Scientist: Which surface does this minibinder cover on its target, a bacterial HEPN domain-containing protein?

Colleague: A mostly helical face, with alanines and leucines in the middle and charged residues around the rim. Whenever I call binding better or worse, I am relying on a computed assessment of a modelled interface; neither structures nor outcomes are measured.

Scientist: The target sequence is MKSSDYDDAVSRAYYAVFHAAQALLLTEGERAETHKGIVMLFGLLFVKTGKFSKNIGKYLANLKDDRESGDYEVFSYIDKETAEAAISEAKQFLKEAKLYLEGLGVTF

The starting binder is HEEEEEEEEEREKRRKLLRQLLAELFEILEVLIDRIESKIDGDSDEEEEEEYLKEIERKFEKFVKELREVESDEAAEEFKKMLKAFLQ

Computed backbone of the complex, before any changes:
């Protein structure tokens, strides 16, 4: 419908995933205060170790790029398909996060 | 040596509590993601969405309060900022 709604959806999907990743870093005793730091530390601690799939590492990095594109509100070209892909990838991230925590004995 | 074991057991207990608390966060985030999807599909109902947002806000405030107790004020404030951004 409106391109601003698609920009908003991408940004909110990014915030959800970004803070989920930040929360997971807390369980490893780490804190990162920047988007770049969170992406790097998550890659090192969860992707390179095999706790999360490599696709998730690429998604986290790419989602940052999509959010930066949406921050140029006047000239955004985020279409519905791109927003739907961002949402789908956020759902996949949370699915893997839940499986990881279930493997550690967490109940949902 | 026994004091060291007790301190390690306390840290592991806090770590387990933190992991279980993350389950609450991730369930909240799933609902919020589903809401975003409904909004771009044009299927949202303003009255129902408002009721969901109030419930989500309550759950998030509870999570932030619990996070402050388990981890730190700093961590809780970071996630409180996320809630504000998400609900606008």
């Amino acid at each position: 419908m409106k391109s601003s709604d698609y920009d908003d959806a991408v940004s909110r999907a990014y915030y959800a995933v970004f803070h989920a990743a930040q929360a997971l870093l807390l369980t490893e005793g780490e804190r990162a205060e920047t988007h770049k730091g969170i992406v790097m530390l998550f890659g090192l601690l969860f992707v390179k170790t095999g706790k999360f799939s490599k696709n998730i590492g690429k998604y986290l990095a790419n989602l940052k790029d999509d959010r930066e594109s949406g921050d140029y509100e006047v000239f955004s070209y985020i279409d519905k398909e791109t927003a739907e892909a961002a949402i789908s990838e956020a759902k996949q991230f949370l699915k893997e996060a839940k499986l990881y925590l279930e493997g550690l004995g967490v109940t949902f | 040596h026994e004091e060291e074991e007790e301190e390690e057991e306390e840290r592991e207990k806090r770590r387990k509590l933190l992991r279980q608390l993350l389950a609450e966060l991730f369930e909240i985030l799933e609902v919020l993601i589903d809401r975003i999807e409904s909004k771009i599909d044009g299927d949202s109902d303003e009255e129902e969405e408002e009721e969901y947002l109030k419930e989500i806000e309550r759950k998030f405030e509870k999570f932030v309060k619990e996070l402050r107790e388990v981890e730190s004020d700093e961590a809780a404030e970071e996630f409180k900022k996320m809630l504000k951004a998400f609900l606008q």

The binder's first helix lies along that face, with its third alongside. What about K62E+L87P+Q88N? Binder Lys62 has no steady contact, Leu87 grazes target Arg12, and Gln88 makes a backbone hydrogen bond to it.

Colleague: Predicted binding is about unchanged, so the starting binder remains the working design. Pro87 brushes target Arg67, while Glu62 and Asn88 have no lasting partner. The tail's hydrogen bond seems dispensable, though a new salt bridge from binder Lys39 to target Asp5 may compensate.

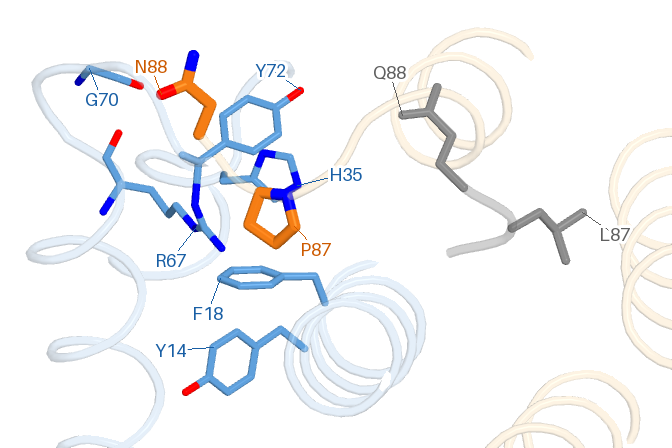
L87P+Q88N near target Tyr14, His35 and Arg67, with the old binder overlaid on the new pose; close-ups show old side chains gray, new ones orange and target residues blue. Each close-up shows one of several predicted models, with close polar atoms joined by dashes; a bond that most other predictions lack is treated as absent in the text.

Scientist: And Q20V+E78H+F79L? Binder Gln20 touches target Val106 and hydrogen-bonds to the Thr107 backbone, Glu78 hydrogen-bonds to target Gln22, and Phe79 rests on His19 and Ala23.

Colleague: This is predicted to improve binding and becomes the working design. None of the new residues holds a steady contact. The pose shifts, bringing binder Leu22, Leu29 and Leu32 against target Leu101, Phe93 and Ala16, respectively. That reseating may explain the gain, but no single mutation can be credited.

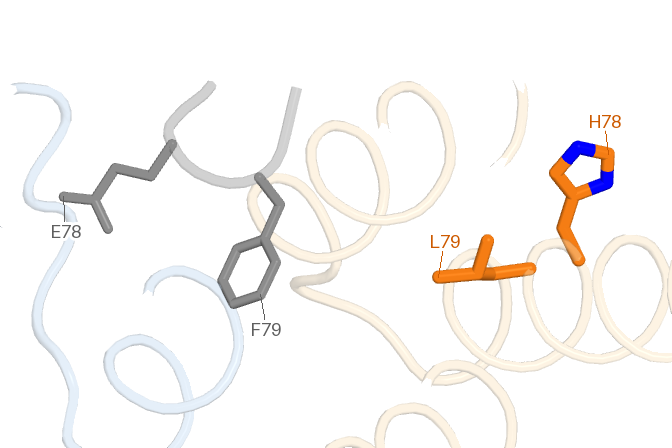
F79L+E78H, with the old binder overlaid on the new pose and no target residue close enough to draw.

Scientist: In D41A+E69I, binder Asp41 sits near the like charge of target Glu84, and Glu69 skims target Arg31. What happens?

Colleague: A large predicted loss. Neither replacement keeps a contact, and the binder's Leu29 and Leu32 leave target Phe93 and Ala16. Removing a repulsion would normally help, so the local contacts don't explain this.

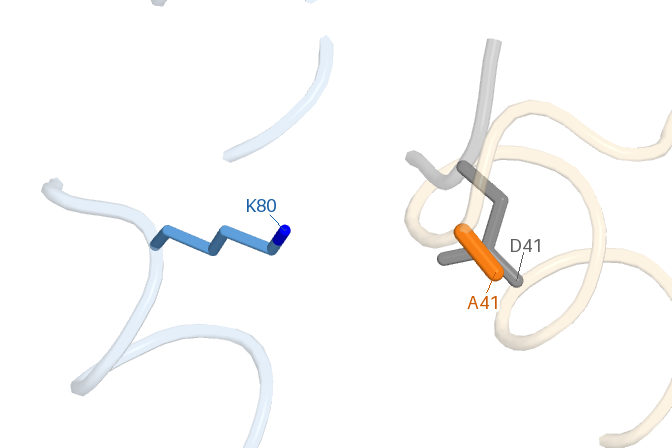
D41A beside target Lys80.

Scientist: How about A23Y+L29M+E50D? Binder Ala23 touches target Phe108, Leu29 sits against Ala16, Phe93 and Leu94, and Glu50 pairs with Arg12.

Colleague: It ranks worse. Tyr23 reaches target Lys98, Leu101, Glu102 and Val106, but Met29 trades Ala16 and Phe93 for His19 and Ala20. Asp50 keeps the salt bridge while approaching target Asp8. Altered core packing or that repulsion could outweigh the tyrosine's contacts.

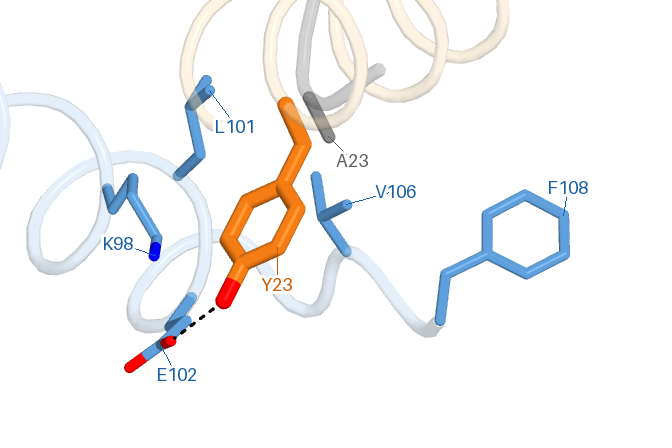
A23Y among target Lys98, Leu101, Glu102, Val106 and Phe108.

Scientist: Then I40V+K54E+R68K? Binder Ile40 covers target Tyr6, Ala83, Glu84 and Ile87, and Lys54 grazes Arg12. Binder Arg68 lies on target Leu26, hydrogen-bonds through backbone with Arg31 and pairs with Glu33.

Colleague: That is predicted to weaken binding. The pose shifts, and although Val40 stays in much the same patch, Glu54 and Lys68 have no stable partners. Losing the arginine's network plausibly contributes.

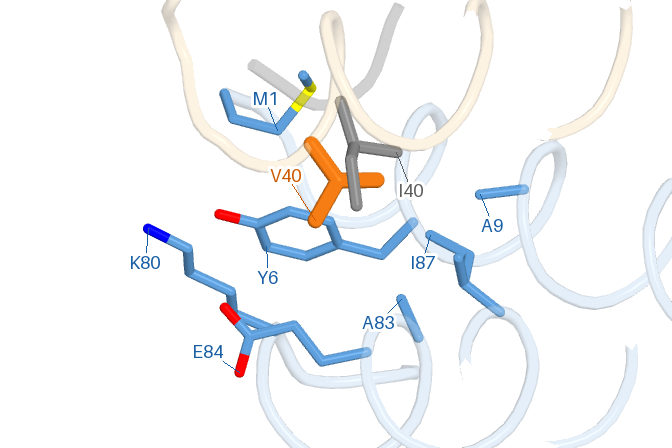
I40V with target Tyr6, Lys80, Ala83 and Ile87.

Scientist: What does I33Q+L67I do? Binder Ile33 lies against target Ala90 and Lys91, and Leu67 against target Ala23 and Leu26.

Colleague: It is predicted to bind far more weakly, in a different pose. Gln33 touches target Ile87 and hydrogen-bonds to Lys91, while Ile67 retains only Leu26. A polar amide is probably a poor substitute in the helix's hydrophobic stripe, though the altered branching at 67 may matter too.

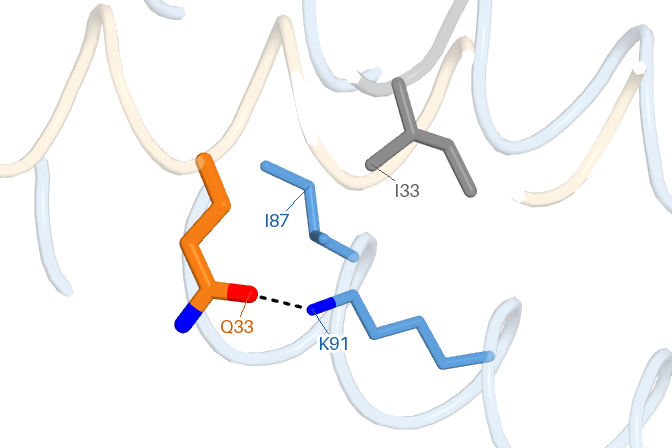
I33Q near target Ile87 and Lys91, with the old binder overlaid on the new pose.

Scientist: Consider F26Q+E30W+R68W. Binder Phe26 nestles among target Ala20, Leu24, Leu94, Ala97 and Leu101. Binder Glu30 touches Leu94 and pairs with Lys98, and Arg68 has its network around Glu33.

Colleague: The variant ranks far worse. Gln26 hydrogen-bonds to the target's Leu94 backbone and touches Phe108, leaving the hydrophobic pocket. Both tryptophans find surface to lie on, but neither can form a salt bridge. The vacated pocket and lost charge pairs are likely costs.

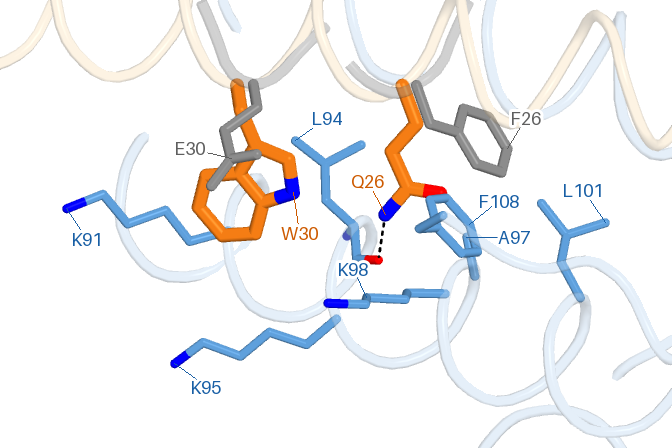
F26Q+E30W with target Lys91, Leu94, Lys98, Leu101 and Phe108.

Scientist: And A23S+E50W, where binder Ala23 meets target Phe108 and Glu50 forms a salt bridge with Arg12?

Colleague: A predicted gain, so this is now the working design. Ser23 still meets Phe108, and Trp50 only brushes target Asp5, Asp8 and Arg12. Binder Leu18 picks up target Thr27, and Ile36 picks up Ala13. The first helix may settle better, since the new side chains themselves explain little.

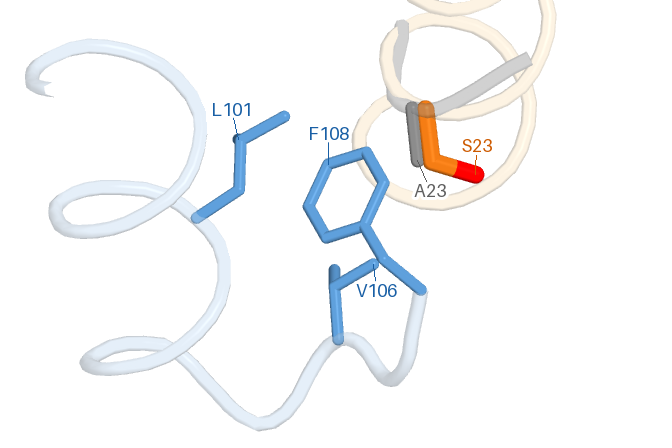
A23S near target Leu101, Val106 and Phe108.

Scientist: What of F60I+V64Q, in the second helix? Binder Phe60 covers target Ala16 and Ala20, and Val64 touches His19.

Colleague: It is predicted to impair binding. Ile60 moves to His19, and Gln64 hydrogen-bonds to that histidine's side chain and backbone. Alanines leave room for a broad ring, and the new hydrogen bonds may not repay its removal.

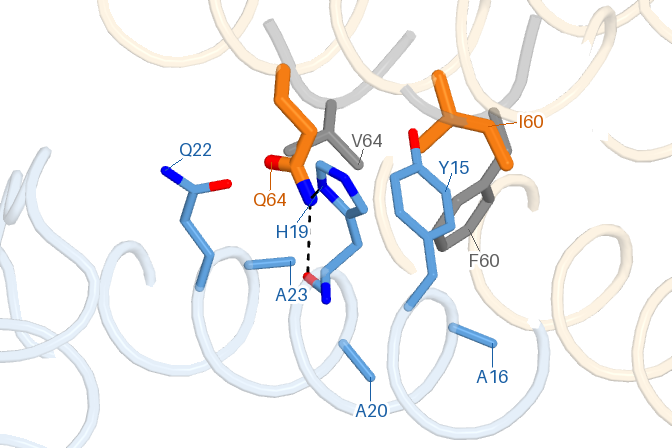
V64Q+F60I around target Ala16, His19 and Ala20.

Scientist: How does E30F+K62E+L79F fare? Binder Glu30 contacts target Leu94 and Lys98, while Lys62 and Leu79 have no steady partner.

Colleague: It ranks worse. Phe30 keeps Leu94 without the salt bridge, and the other replacements stay off the target. Binder Leu29 also loses target Phe93. The missing charge pair is a reasonable suspect.

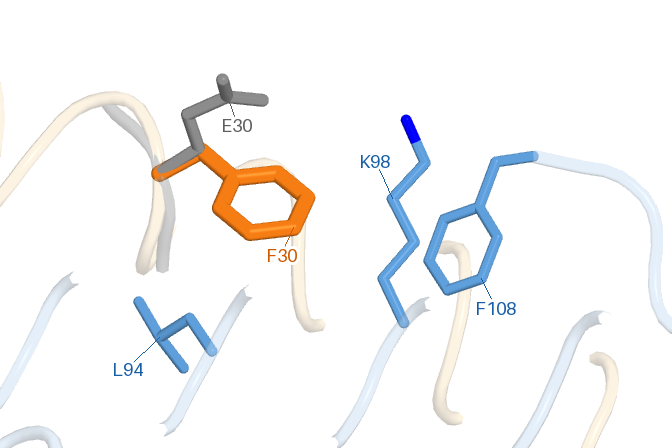
E30F beside target Leu94, Lys98 and Phe108.

Scientist: E46K+S72E changes binder loop residues with no persistent target contact. What is the prediction?

Colleague: Much weaker predicted binding. Neither new residue engages the target, yet the pose shifts and the first helix loses contacts with target Thr27, Phe93 and Leu94. The loops might influence how the helices sit, but the contacts offer no direct cause.

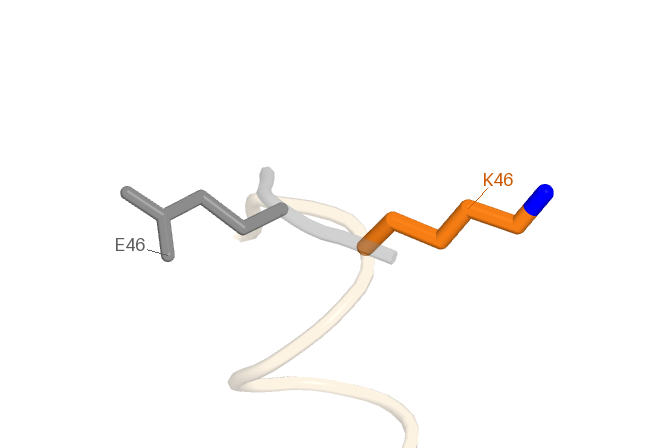
E46K, with the old binder overlaid on the new pose and no target residue close enough to draw.

Scientist: And E30F+E61K? Binder Glu30 pairs with target Lys98, and Glu61 leans on His19.

Colleague: A predicted loss. Phe30 spreads over target Leu94, Lys98 and Phe108, and Lys61 stays on His19. The extra packing may not replace the salt bridge, though the charge reversal at 61 could contribute.

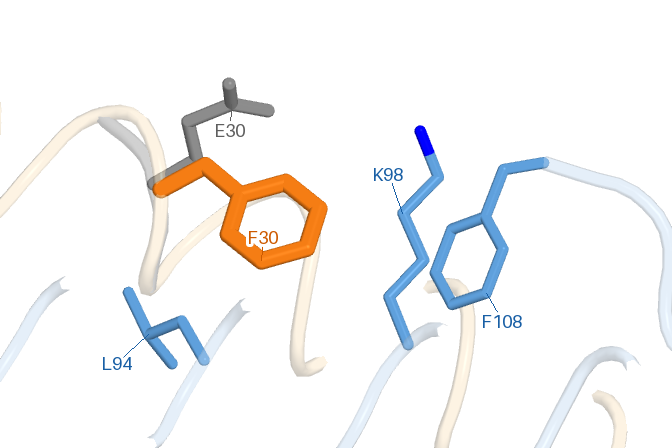
E30F with target Leu94, Lys98 and Phe108.

Scientist: What about L29I+E30F+V64L? Binder Leu29 touches target Ala16, Phe93 and Leu94, Glu30 pairs with Lys98, and Val64 meets His19.

Colleague: This is predicted to weaken binding sharply. Ile29 keeps Leu94 but swaps the others for Ala20, Phe30 packs without a charge pair, and Leu64 moves to target Gln22 and Ala23. Binder Leu22 also loses target Leu101, suggesting a disturbed fit along the helix.

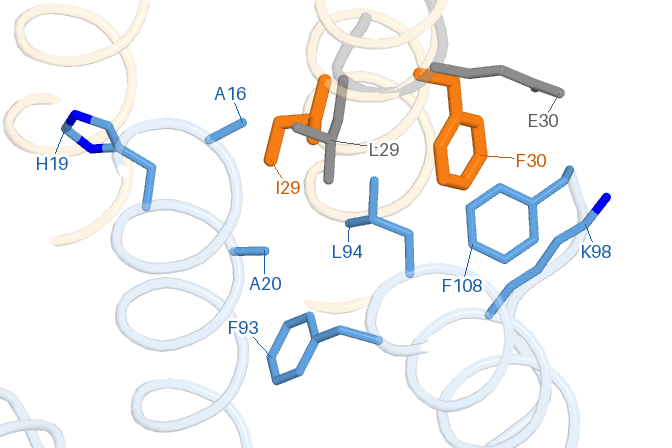
L29I+E30F among target Ala16, Ala20, Phe93, Leu94 and Lys98.

Scientist: Take E30F+K39L+D41N. Besides Glu30 with its salt bridge, this changes binder Lys39, which grazes target Met1, and Asp41, near target Glu84.

Colleague: It is predicted to bind more weakly. Phe30 lies on target Leu94 and Phe108, while Leu39 and Asn41 make only glancing contacts. Binder Phe26 loses Leu94, so the new ring may compete with its neighbour as well as removing the charge pair.

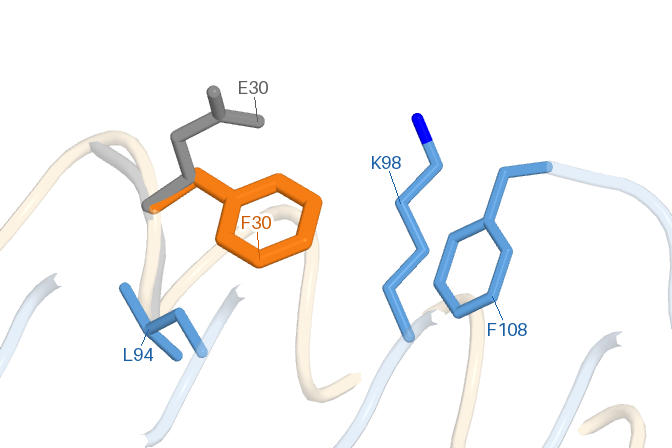
E30F near target Leu94, Lys98 and Phe108.

Scientist: And L29I+E61K, with binder Leu29 against target Ala16, Phe93 and Leu94, and Glu61 against His19?

Colleague: A large predicted loss. Lys61 stays on His19, but Ile29 touches only target Ala20, and binder Phe60 loses that alanine. Isoleucine branches closer to the backbone and may not reach where leucine does, although its effect is not isolated.

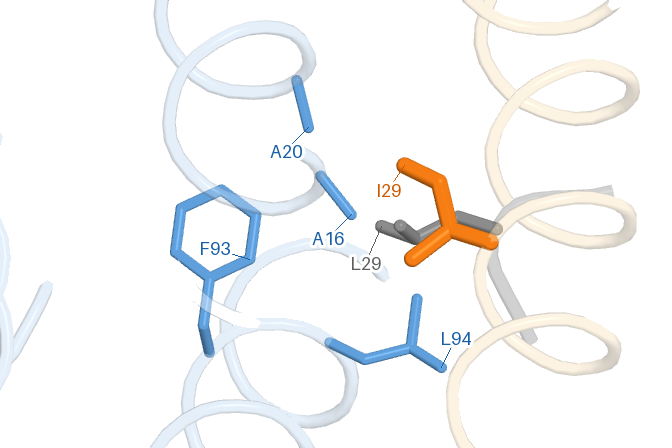
L29I with target Ala16, Ala20, Phe93 and Leu94.

Scientist: What does L29Y+I36M+E37Y give? Binder Leu29 has those same partners, Ile36 touches target Ala9, Arg12, Ala13 and Ile87, and Glu37 touches Ile87 and pairs with Lys91.

Colleague: It ranks worse. Tyr29 keeps leucine's partners, adds target Val17 and Ala20, and hydrogen-bonds to the Ala90 backbone. Met36 loses Ala9, and Tyr37 exchanges the salt bridge for packing and a hydrogen bond to the target's Ser88 backbone. Burying a bulky, polar-tipped ring or losing the charge pair could be responsible.

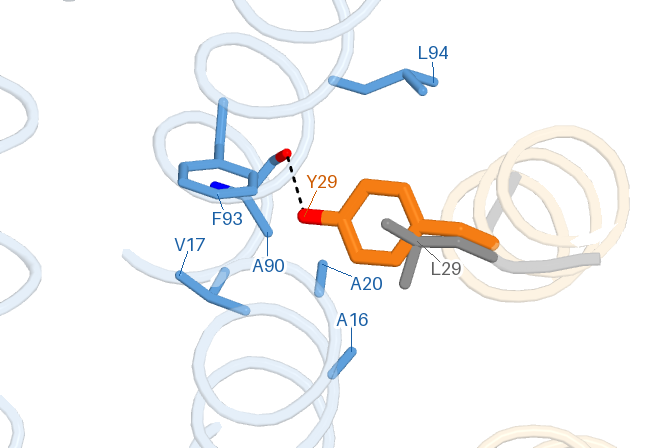
L29Y among target Ala16, Val17, Ala20, Ala90, Phe93 and Leu94.

Scientist: How about E30F+R68K? Binder Glu30 pairs with target Lys98, and Arg68 engages target Gln22, Leu26, Arg31 and Glu33.

Colleague: It is predicted to impair binding greatly. Lys68 preserves those contacts, and Phe30 lies on target Leu94 and Lys98. The lost salt bridge at 30 fits the earlier variants, but the contacts don't account for so large a drop.

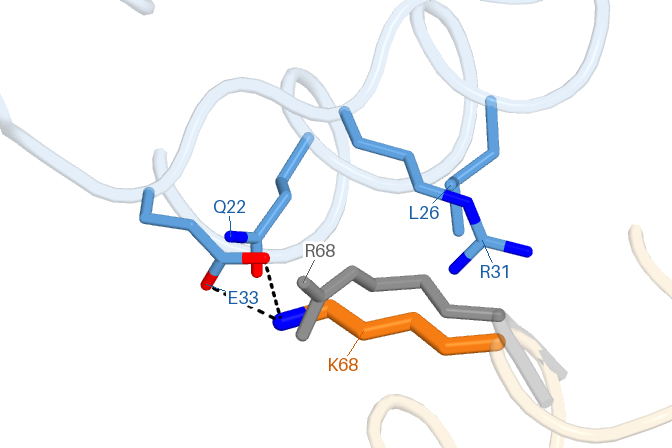
R68K beside target Gln22, Leu26, Arg31 and Glu33.

Scientist: And R19K+E37W? Binder Arg19 rests on target Leu104 and Val106, while Glu37 touches Ile87 and pairs with Lys91.

Colleague: That ranks far worse. Lys19 keeps its partners and adds a hydrogen bond to the Leu104 backbone. Trp37 covers target Glu84, Ile87 and Lys91 with no salt bridge. As with tyrosine there, a ring may be a poor exchange for the acid.

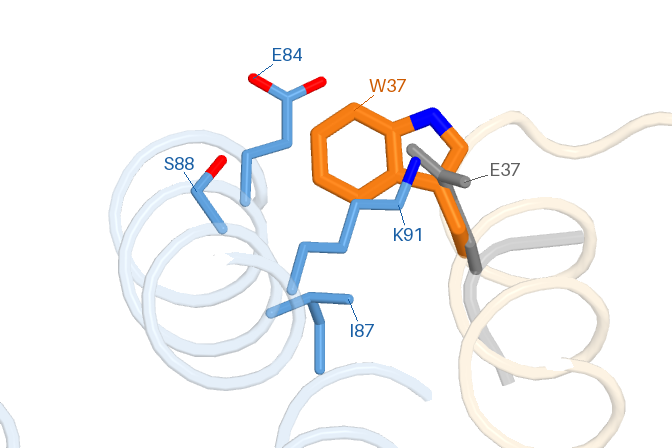
E37W near target Glu84, Ile87, Ser88 and Lys91.

Scientist: What happens with K39L+I40V+L83V? Binder Lys39 grazes target Met1, Ile40 touches Tyr6, Ala9, Lys80, Ala83 and Ile87, and Leu83 has no steady contact.

Colleague: Predicted binding is essentially level, and the working design stays. Leu39 still grazes Met1, Val83 remains off the target, and Val40 keeps Tyr6, Ala83 and Ile87. Valine seems tolerable here, hinting that K54E or R68K drove the earlier loss with I40V.

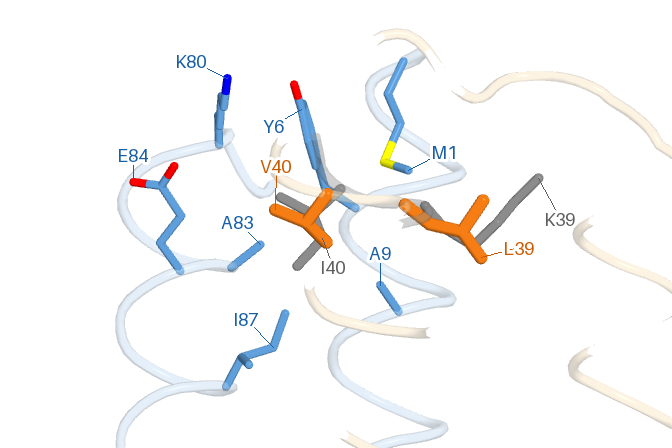
I40V+K39L with target Met1, Tyr6, Ala83 and Ile87.

Scientist: So which design comes out best?

Colleague: The one carrying Q20V+E78H+F79L and A23S+E50W. It ranks better than the start, with a confidently predicted interface. Its sequence is HEEEEEEEEEREKRRKLLRVLLSELFEILEVLIDRIESKIDGDSDEEEEWEYLKEIERKFEKFVKELREVESDEAAEHLKKMLKAFLQ

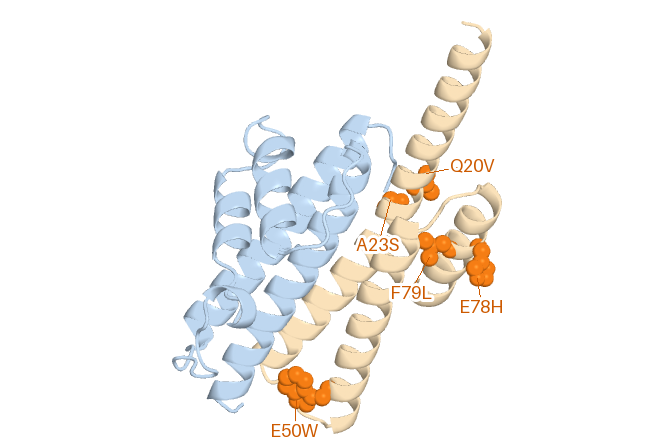
The final complex, with the target pale blue, the binder pale orange and side chains that differ from the start as orange spheres.

Scientist: What does this target want from a binder?

Colleague: The predictions favor a hydrophobic stripe on the binder's first helix: Phe26 in the pocket by target Leu24 and Leu101, Leu29 reaching Phe93, and Ile33 against Ala90. Leu18, Leu22 and Ile36 extend it, with isoleucine or valine at 40 and a small residue at 23. Alongside, they favor binder Glu30 and Glu37 pairing with target Lys98 and Lys91. The second helix contributes Phe60 over the target's alanines and Arg68 reaching target Glu33.

Because the mutations come in groups, each preference is an inference. Still, the predictions argue against glutamine at binder positions 26 and 33, reshaping Leu29, shortening Arg68 to lysine, and replacing the acids at 30 and 37 with aromatic rings, even where those rings touch more of the target.